Target, a type II toxin-antitoxin system RelE/ParE family toxin from an Omnitrophica bacterium: MKSFEIVIQDSAIREMEVAYEWIADEAPMAATNWYNGCIDAVESLREFPKRCPLAPENEFFKPEIRQLLYGERNHAYRILFTIHKNSVHILHVRHGAMRWLGEEN

Starting design, a 72-residue minibinder: DDRRREIREVIRRLKEALEIARRQGNRAAEAQVESALARFQKAVRSRSDSTLSALIRLFRRIAARMLARLRR

Backbone model:
Amino acid sequence: MKSFEIVIQDSAIREMEVAYEWIADEAPMAATNWYNGCIDAVESLREFPKRCPLAPENEFFKPEIRQLLYGERNHAYRILFTIHKNSVHILHVRHGAMRWLGEEN
Amino acid sequence: DDRRREIREVIRRLKEALEIARRQGNRAAEAQVESALARFQKAVRSRSDSTLSALIRLFRRIAARMLARLRR
Repeated sequence: MKSFEIVIQDSAIREMEVAYEWIADEAPMAATNWYNGCIDAVESLREFPKRCPLAPENEFFKPEIRQLLYGERNHAYRILFTIHKNSVHILHVRHGAMRWLGEEN
Repeated sequence: DDRRREIREVIRRLKEALEIARRQGNRAAEAQVESALARFQKAVRSRSDSTLSALIRLFRRIAARMLARLRR
């Protein structure tokens, strides 16, 4: 199987740190578990990254931006990435409820 | 090199946090630090080629925050 190199941009690292702190205020153990699960999700993109659909933001950008959903229900995060040659570039990790059009609940 | 030095520093700070949590009798913090240390050491051994430096930066931040919370 083809394996892609993962490159996490500083913006994504900072967003992961913010998410960690947000969760850690209420549940420090859950925050650690979230963080490690997020890393595992990012690592999974080494294989078959094109399985992930294009992100809604793609309407405004020329490079294909894809998203990987990580988490459950009220704690779903969007891992936004692009693929360039043999690399997957992780651009953002954003809380899904705050960024999706029409998300009301 | 710089990467190996950074790894050692992250481990050192996590072990420092563990010692502080144990002195305080703070079992919840002790468990959290033990988990972070184990996960970092596993990540370093299993290495994701291009993400290792990013992982080191994240765990440096986690260690610093654990220390800051424990020293209050």

The site is mostly helical, bordered by a short strand. It combines the target's nonpolar and aromatic Ile13, Met16, Tyr20, Pro28 and Tyr35 with its acidic Asp10, Glu17 and Glu21. The binder approaches with helices 2 and 3. All structures and binding changes here are computed, not measured.

## Round 1: positions 28 and 39

Is the p.Ala28Arg plus p.Arg39Ala variant predicted to bind more strongly or more weakly than the starting design?

Result: More strongly, and it becomes the running best. In helix 2, Arg28 grazes the target's Asp25, where alanine had no steady contact, and position 39 trades the target's Asn36 for Tyr35. The pose shifts, and the binder's Arg47 gains a salt bridge to the target's Asp40. Neither mutation can be credited alone.

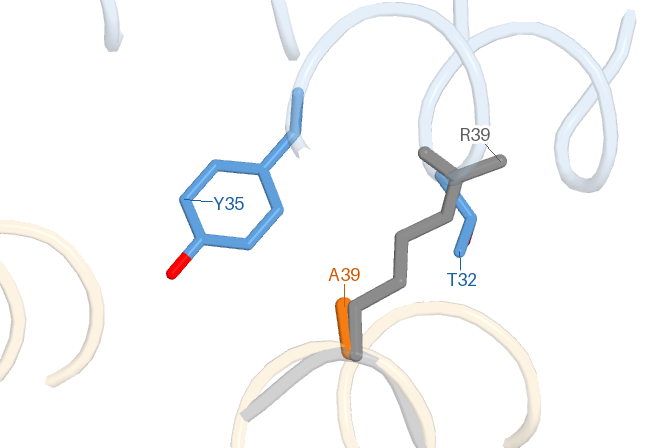
The p.Arg39Ala mutation near the target's Thr32 and Tyr35, with the old binder laid onto the new pose (old side chain gray, new orange, target residues blue). Each close-up shows one of several predicted models, with close polar atoms joined by dashes; the text counts only contacts that most of the models share.

## Round 2: position 32

Does p.Gln32Lys damage predicted binding?

Result: It doesn't; binding improves greatly, and the mutation is kept. Glutamine in helix 2 rests against the target's Pro28. Lysine retains that contact, reaches Ala24 and forms a salt bridge with Asp25. A long nonpolar stem with a positive tip probably suits this patch.

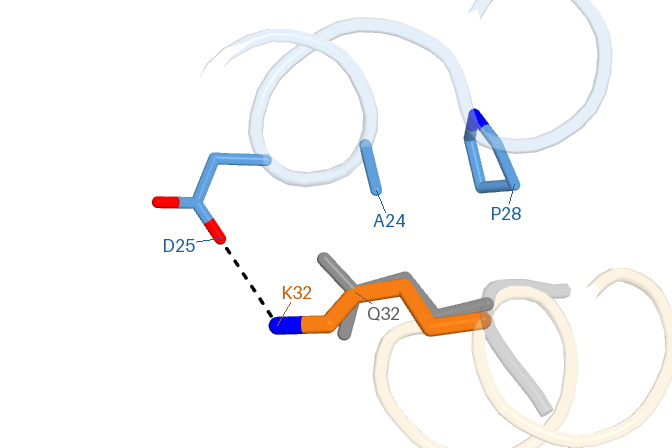
The p.Gln32Lys mutation beside the target's Ala24, Asp25 and Pro28.

## Round 3: position 32

Is predicted binding lost with p.Lys32Phe?

Result: Yes, it declines steeply, so lysine stays. The variant has no reliable placement on the target. A rigid, uncharged ring cannot replace the salt bridge to the target's Asp25, which may be the reason.

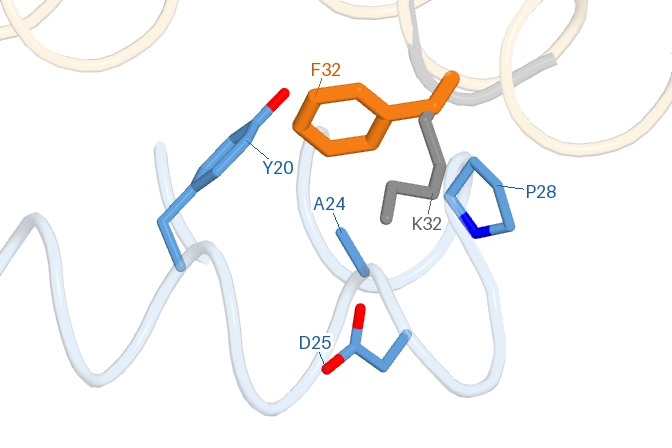
The p.Lys32Phe variant laid onto the earlier pose, with the target's Tyr20, Ala24, Asp25 and Pro28.

## Round 4: positions 51 and 69

Is p.Thr51Arg with p.Arg69Lys a predicted upgrade?

Result: No, a large downgrade, and both are dropped. In the running best's helix 3, Thr51 hydrogen-bonds to the target's Glu43 and Arg46, and Arg69 pairs with its Glu21. The variant cannot be placed with confidence. A bulky cation near Arg46 could be at fault, but the mutations are not separated.

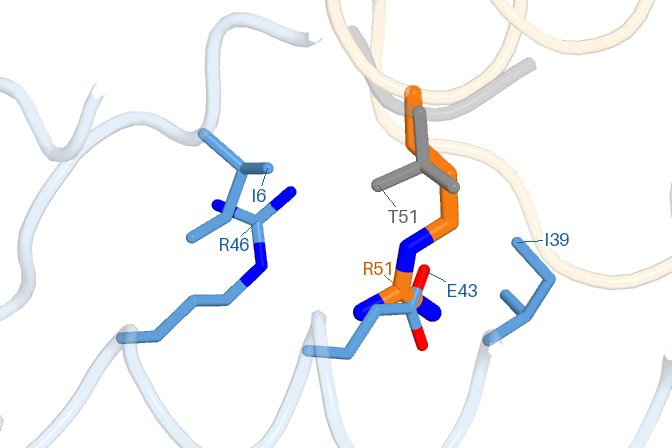
The p.Thr51Arg mutation laid onto the earlier pose, with the target's Ile6, Ile39, Glu43 and Arg46.

## Round 5: position 65

Is predicted binding preserved in the p.Arg65Gln variant?

Result: No, it's reduced, and arginine stays. Glutamine in helix 3 still lies against the target's Glu21 but forfeits the salt bridge to Glu17. This acidic stretch appears to favor a positive partner.

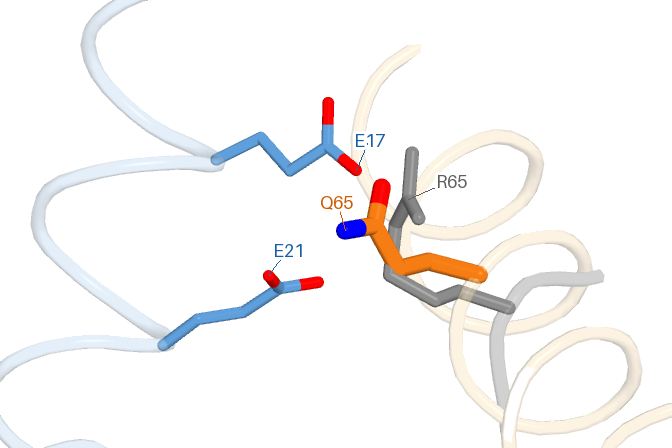
The p.Arg65Gln mutation beside the target's Glu17 and Glu21.

## Round 6: position 62

Say we engineer p.Ile62Val into the binder. Gain, loss, or no real change in predicted binding?

Result: Loss, so isoleucine remains. Both side chains meet the target's Tyr20 from helix 3, and the contacts alone don't explain the drop. Valine, a carbon smaller, may cover the ring less fully.

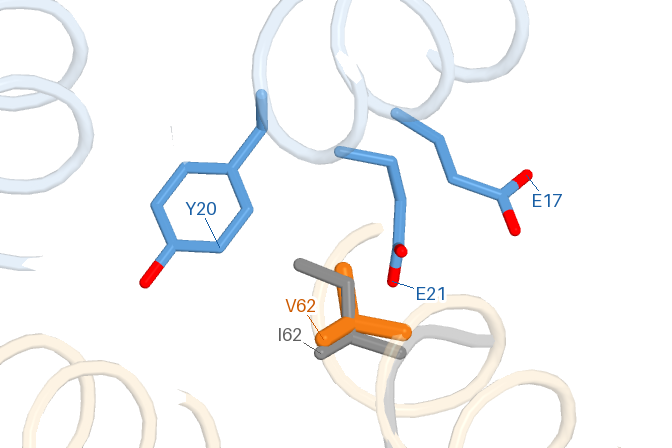
The p.Ile62Val mutation near the target's Glu17, Tyr20 and Glu21.

## Round 7: position 28

Is the p.Arg28Lys variant a stronger or weaker predicted binder than the running best?

Result: Neither, about on par, and arginine is retained. Both residues hydrogen-bond to the backbone of the target's Asp25. Lysine also leans against that residue, while the binder's Lys32 loses touch with the target's Pro28. Either long, positive side chain seems adequate.

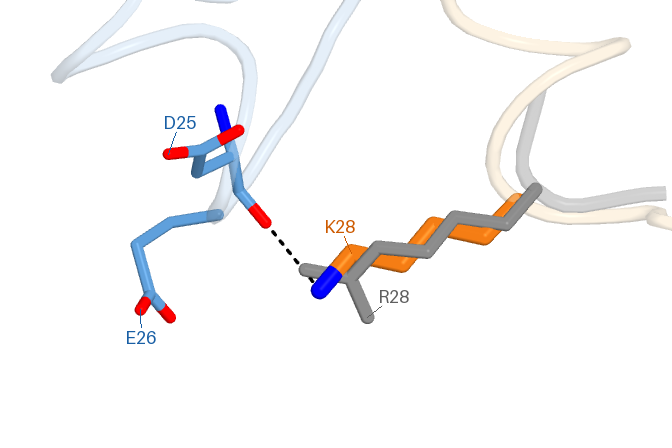
The p.Arg28Lys mutation beside the target's Asp25 and Glu26.

## Round 8: positions 36 and 58

Does combining p.Ala36Ile and p.Leu58Ile harm modelled binding?

Result: It does; binding suffers badly, and the pair is discarded. In helix 2, Ile36 presses against the target's Tyr20, which alanine only brushes. In helix 3, Ile58 keeps the target's Ile13, Met16 and Glu17 but loses Tyr35. Crowding at 36 is possible, though either mutation could be responsible.

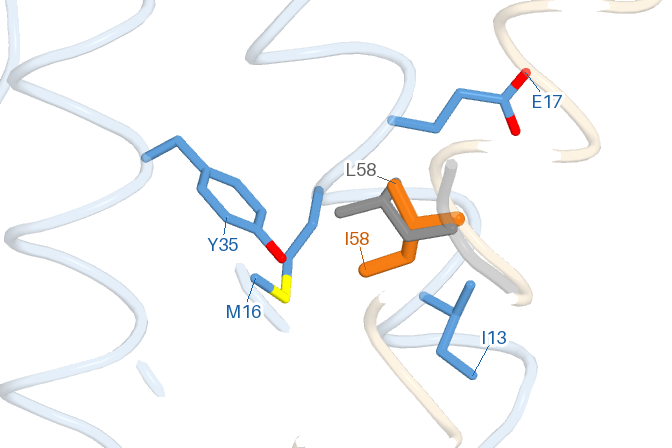
The p.Leu58Ile mutation among the target's Ile13, Met16, Glu17 and Tyr35.

## Round 9: position 43

Is modelled binding lost with p.Ala43Leu?

Result: Yes, it falls sharply, so alanine stays. Alanine in helix 2 skims the target's Tyr35, whereas leucine sits against both Tyr35 and Asn36. However, the binder's Ala39 loses the target's Tyr35, and its Thr51 loses the hydrogen bond to Arg46. The added bulk may disturb a close fit.

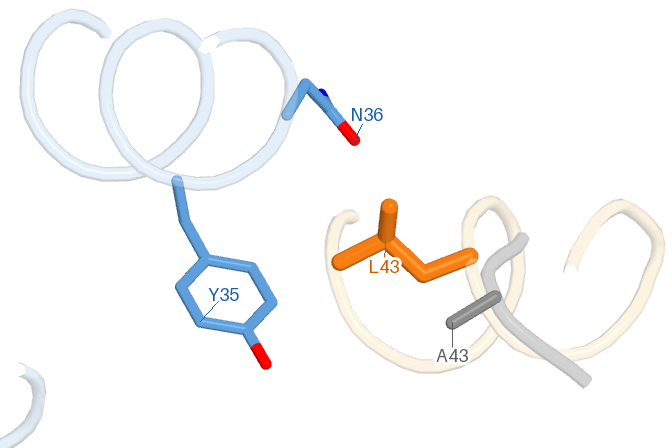
The p.Ala43Leu mutation beside the target's Tyr35 and Asn36.

## Round 10: positions 35 and 62

Is p.Ser35Tyr with p.Ile62Tyr an upgrade in predicted binding?

Result: No, a severe downgrade, and neither is kept. Ser35 in helix 2 had hydrogen-bonded to the target's Thr32 and Pro28 backbone, while Ile62 lay against its Tyr20. With the tyrosines, no dependable binding arrangement emerges. One or both rings may be too large.

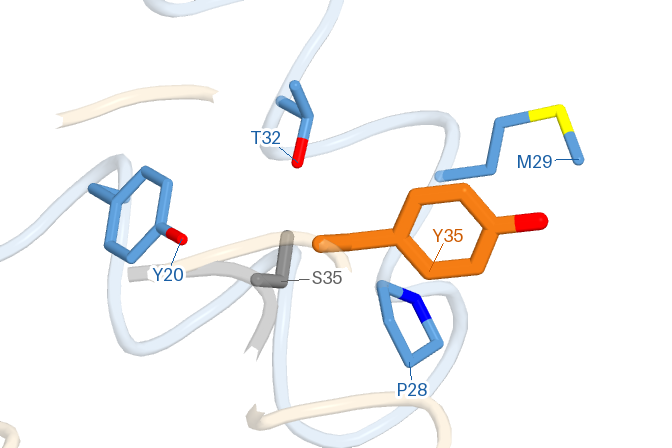
The p.Ser35Tyr mutation near the target's Tyr20, Pro28, Met29 and Thr32.

## Round 11: position 35

Is predicted binding preserved in the p.Ser35Ala variant?

Result: Preserved and improved, giving a new running best. Alanine stays against the target's Pro28 but gives up serine's hydrogen bonds to Pro28 and Thr32, so the contacts don't account for the gain. Alanine may help by favoring the helix and sparing the cost of burying a hydroxyl.

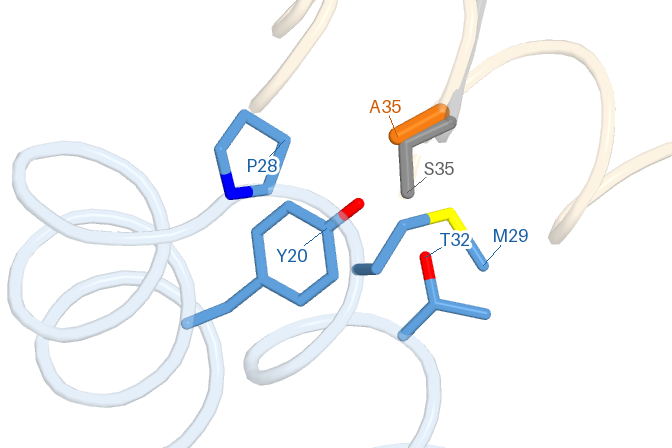
The p.Ser35Ala mutation near the target's Tyr20, Pro28, Met29 and Thr32.

## Round 12: position 62

Say we introduce p.Ile62Thr. Does predicted binding rise, fall or hold?

Result: It falls a long way, and Ile62 stays. Threonine makes only glancing contact with the target's Tyr20, and the binder's Arg61 loses contact with the target's Arg14. Taken with valine, this suggests that the ring needs enough nonpolar surface against it.

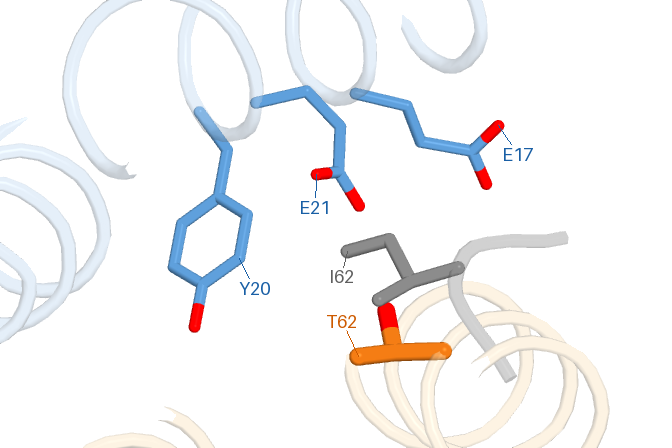
The p.Ile62Thr mutation near the target's Glu17, Tyr20 and Glu21.

## Round 13: positions 38 and 50

Is the p.Ala38Glu plus p.Ser50Gly variant a stronger or weaker predicted binder than the running best?

Result: Weaker, and both are set aside. Position 38 in helix 2 has no lasting target contact either way. Glycine at 50 removes serine's hydrogen bond to the target's Arg46 and may loosen helix 3. That is a plausible cause, but an effect of Glu38 is not excluded.

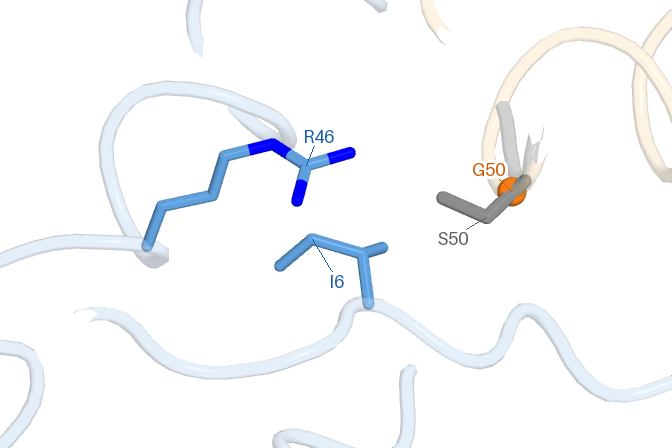
The p.Ser50Gly mutation near the target's Ile6 and Arg46.

## Round 14: positions 51 and 58

Does p.Thr51Val together with p.Leu58Ile damage predicted binding?

Result: It does; binding suffers, and the running best stands. Valine makes nonpolar contacts with the target's Ile6, Ile39 and Glu43 but cannot make threonine's hydrogen bonds to Glu43 and Arg46. Ile58 keeps all of leucine's target partners. The missing hydroxyl is the likelier cause, though it is not isolated.

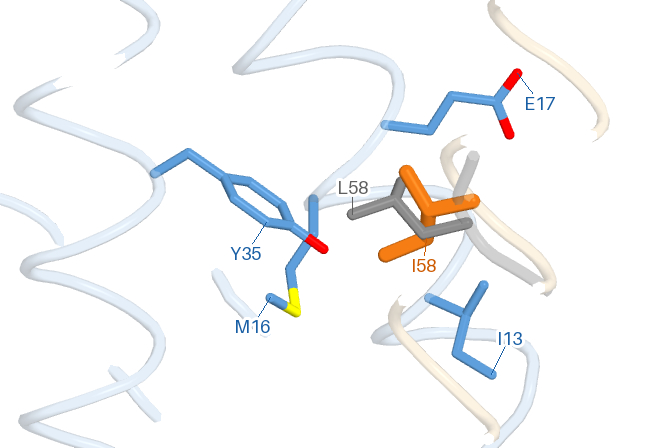
The p.Leu58Ile mutation with the target's Ile13, Met16, Glu17 and Tyr35.

## Round 15: position 58

Is predicted binding lost with p.Leu58Trp?

Result: Yes, it declines greatly, and tryptophan is not adopted. The ring adds the target's Tyr20 to leucine's partners, but the binder's Ser50 and Arg57 lose hydrogen bonds to the target's Arg46 and Ile8 backbone, respectively. Its bulk may push helix 3 out of position.

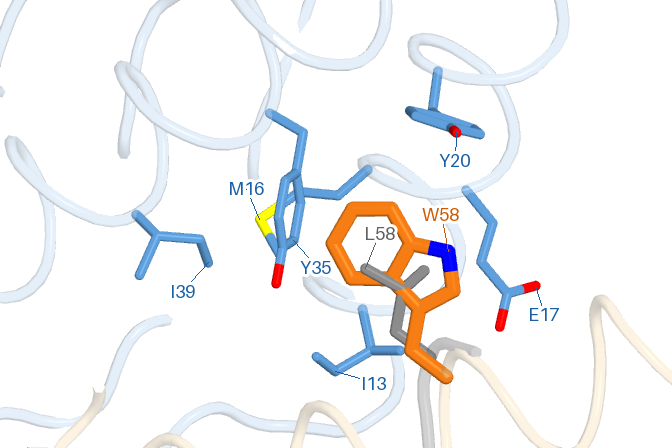
The p.Leu58Trp mutation among the target's Ile13, Met16, Glu17, Tyr20, Tyr35 and Ile39.

## Round 16: positions 55 and 58

Is p.Leu55Thr with p.Leu58Ile a predicted upgrade?

Result: Yes, an upgrade, and both carry forward. Leu55 in helix 3 lies against the target's Tyr35 and Ile39; threonine lets go of Ile39 but adds a hydrogen bond to Tyr35. Ile58 keeps the target's Ile13, Glu17 and Tyr35 while losing Met16. Since both earlier Ile58 variants fare worse, the new hydroxyl may be what helps, but Thr55 is never tested alone.

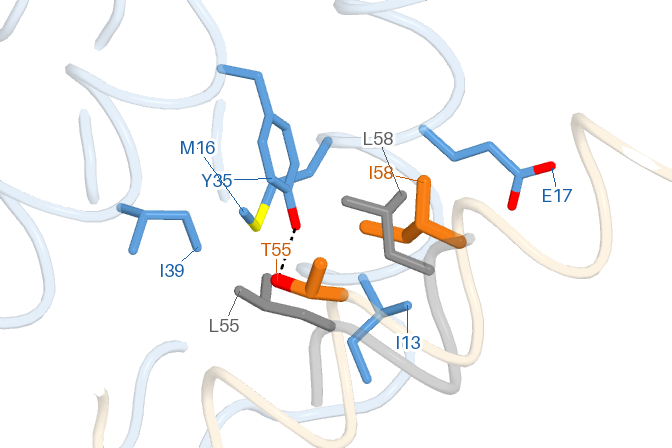
The p.Leu58Ile and p.Leu55Thr mutations with the target's Ile13, Met16, Glu17, Tyr35 and Ile39.

## The overall best

The round 16 design is the overall best, with a confidently modelled interface and far better predicted binding than the start. It carries p.Ala28Arg, p.Gln32Lys, p.Ser35Ala, p.Arg39Ala, p.Leu55Thr and p.Leu58Ile.

Final sequence: DDRRREIREVIRRLKEALEIARRQGNRRAEAKVEAALAAFQKAVRSRSDSTLSATIRIFRRIAARMLARLRR

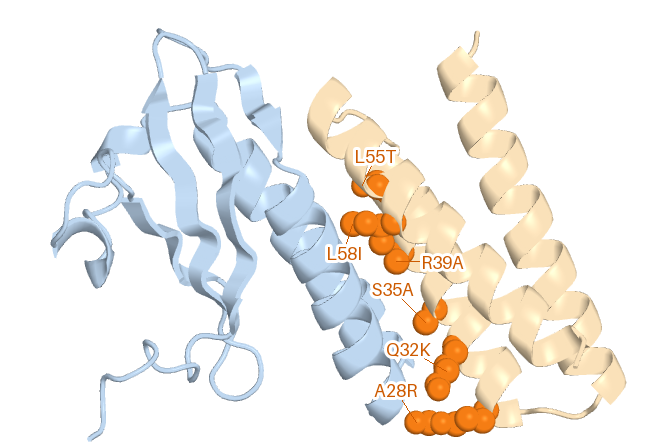
The whole final complex, with the target pale blue, the binder pale orange and side chains that differ from the start as orange spheres.

## What does this target want from a binder?

The predictions favor positive side chains facing the target's acids: lysine at binder position 32 and arginine or lysine at 28 for Asp25, and arginine at 65 for Glu17 and Glu21. The binder's Arg47, Arg57 and Arg61 also form salt bridges, though they are never varied.

In helix 3, they favor medium-sized nonpolar residues: isoleucine at 62 against the target's Tyr20, and leucine or, alongside Thr55, isoleucine at 58 against its Ile13 and Tyr35. Small hydroxyl-bearing residues at 50, 51 and 55 supply hydrogen bonds, although the evidence comes from paired mutations. Where helix 2 runs close to the target, alanine is favored at 35 and 43, and more tentatively at 36 and 39.

The predictions argue against removing the charge at 32 or 65, shrinking 62, or adding bulk at 43 or 58. At those last two positions, touching more of the target comes with much weaker predicted binding.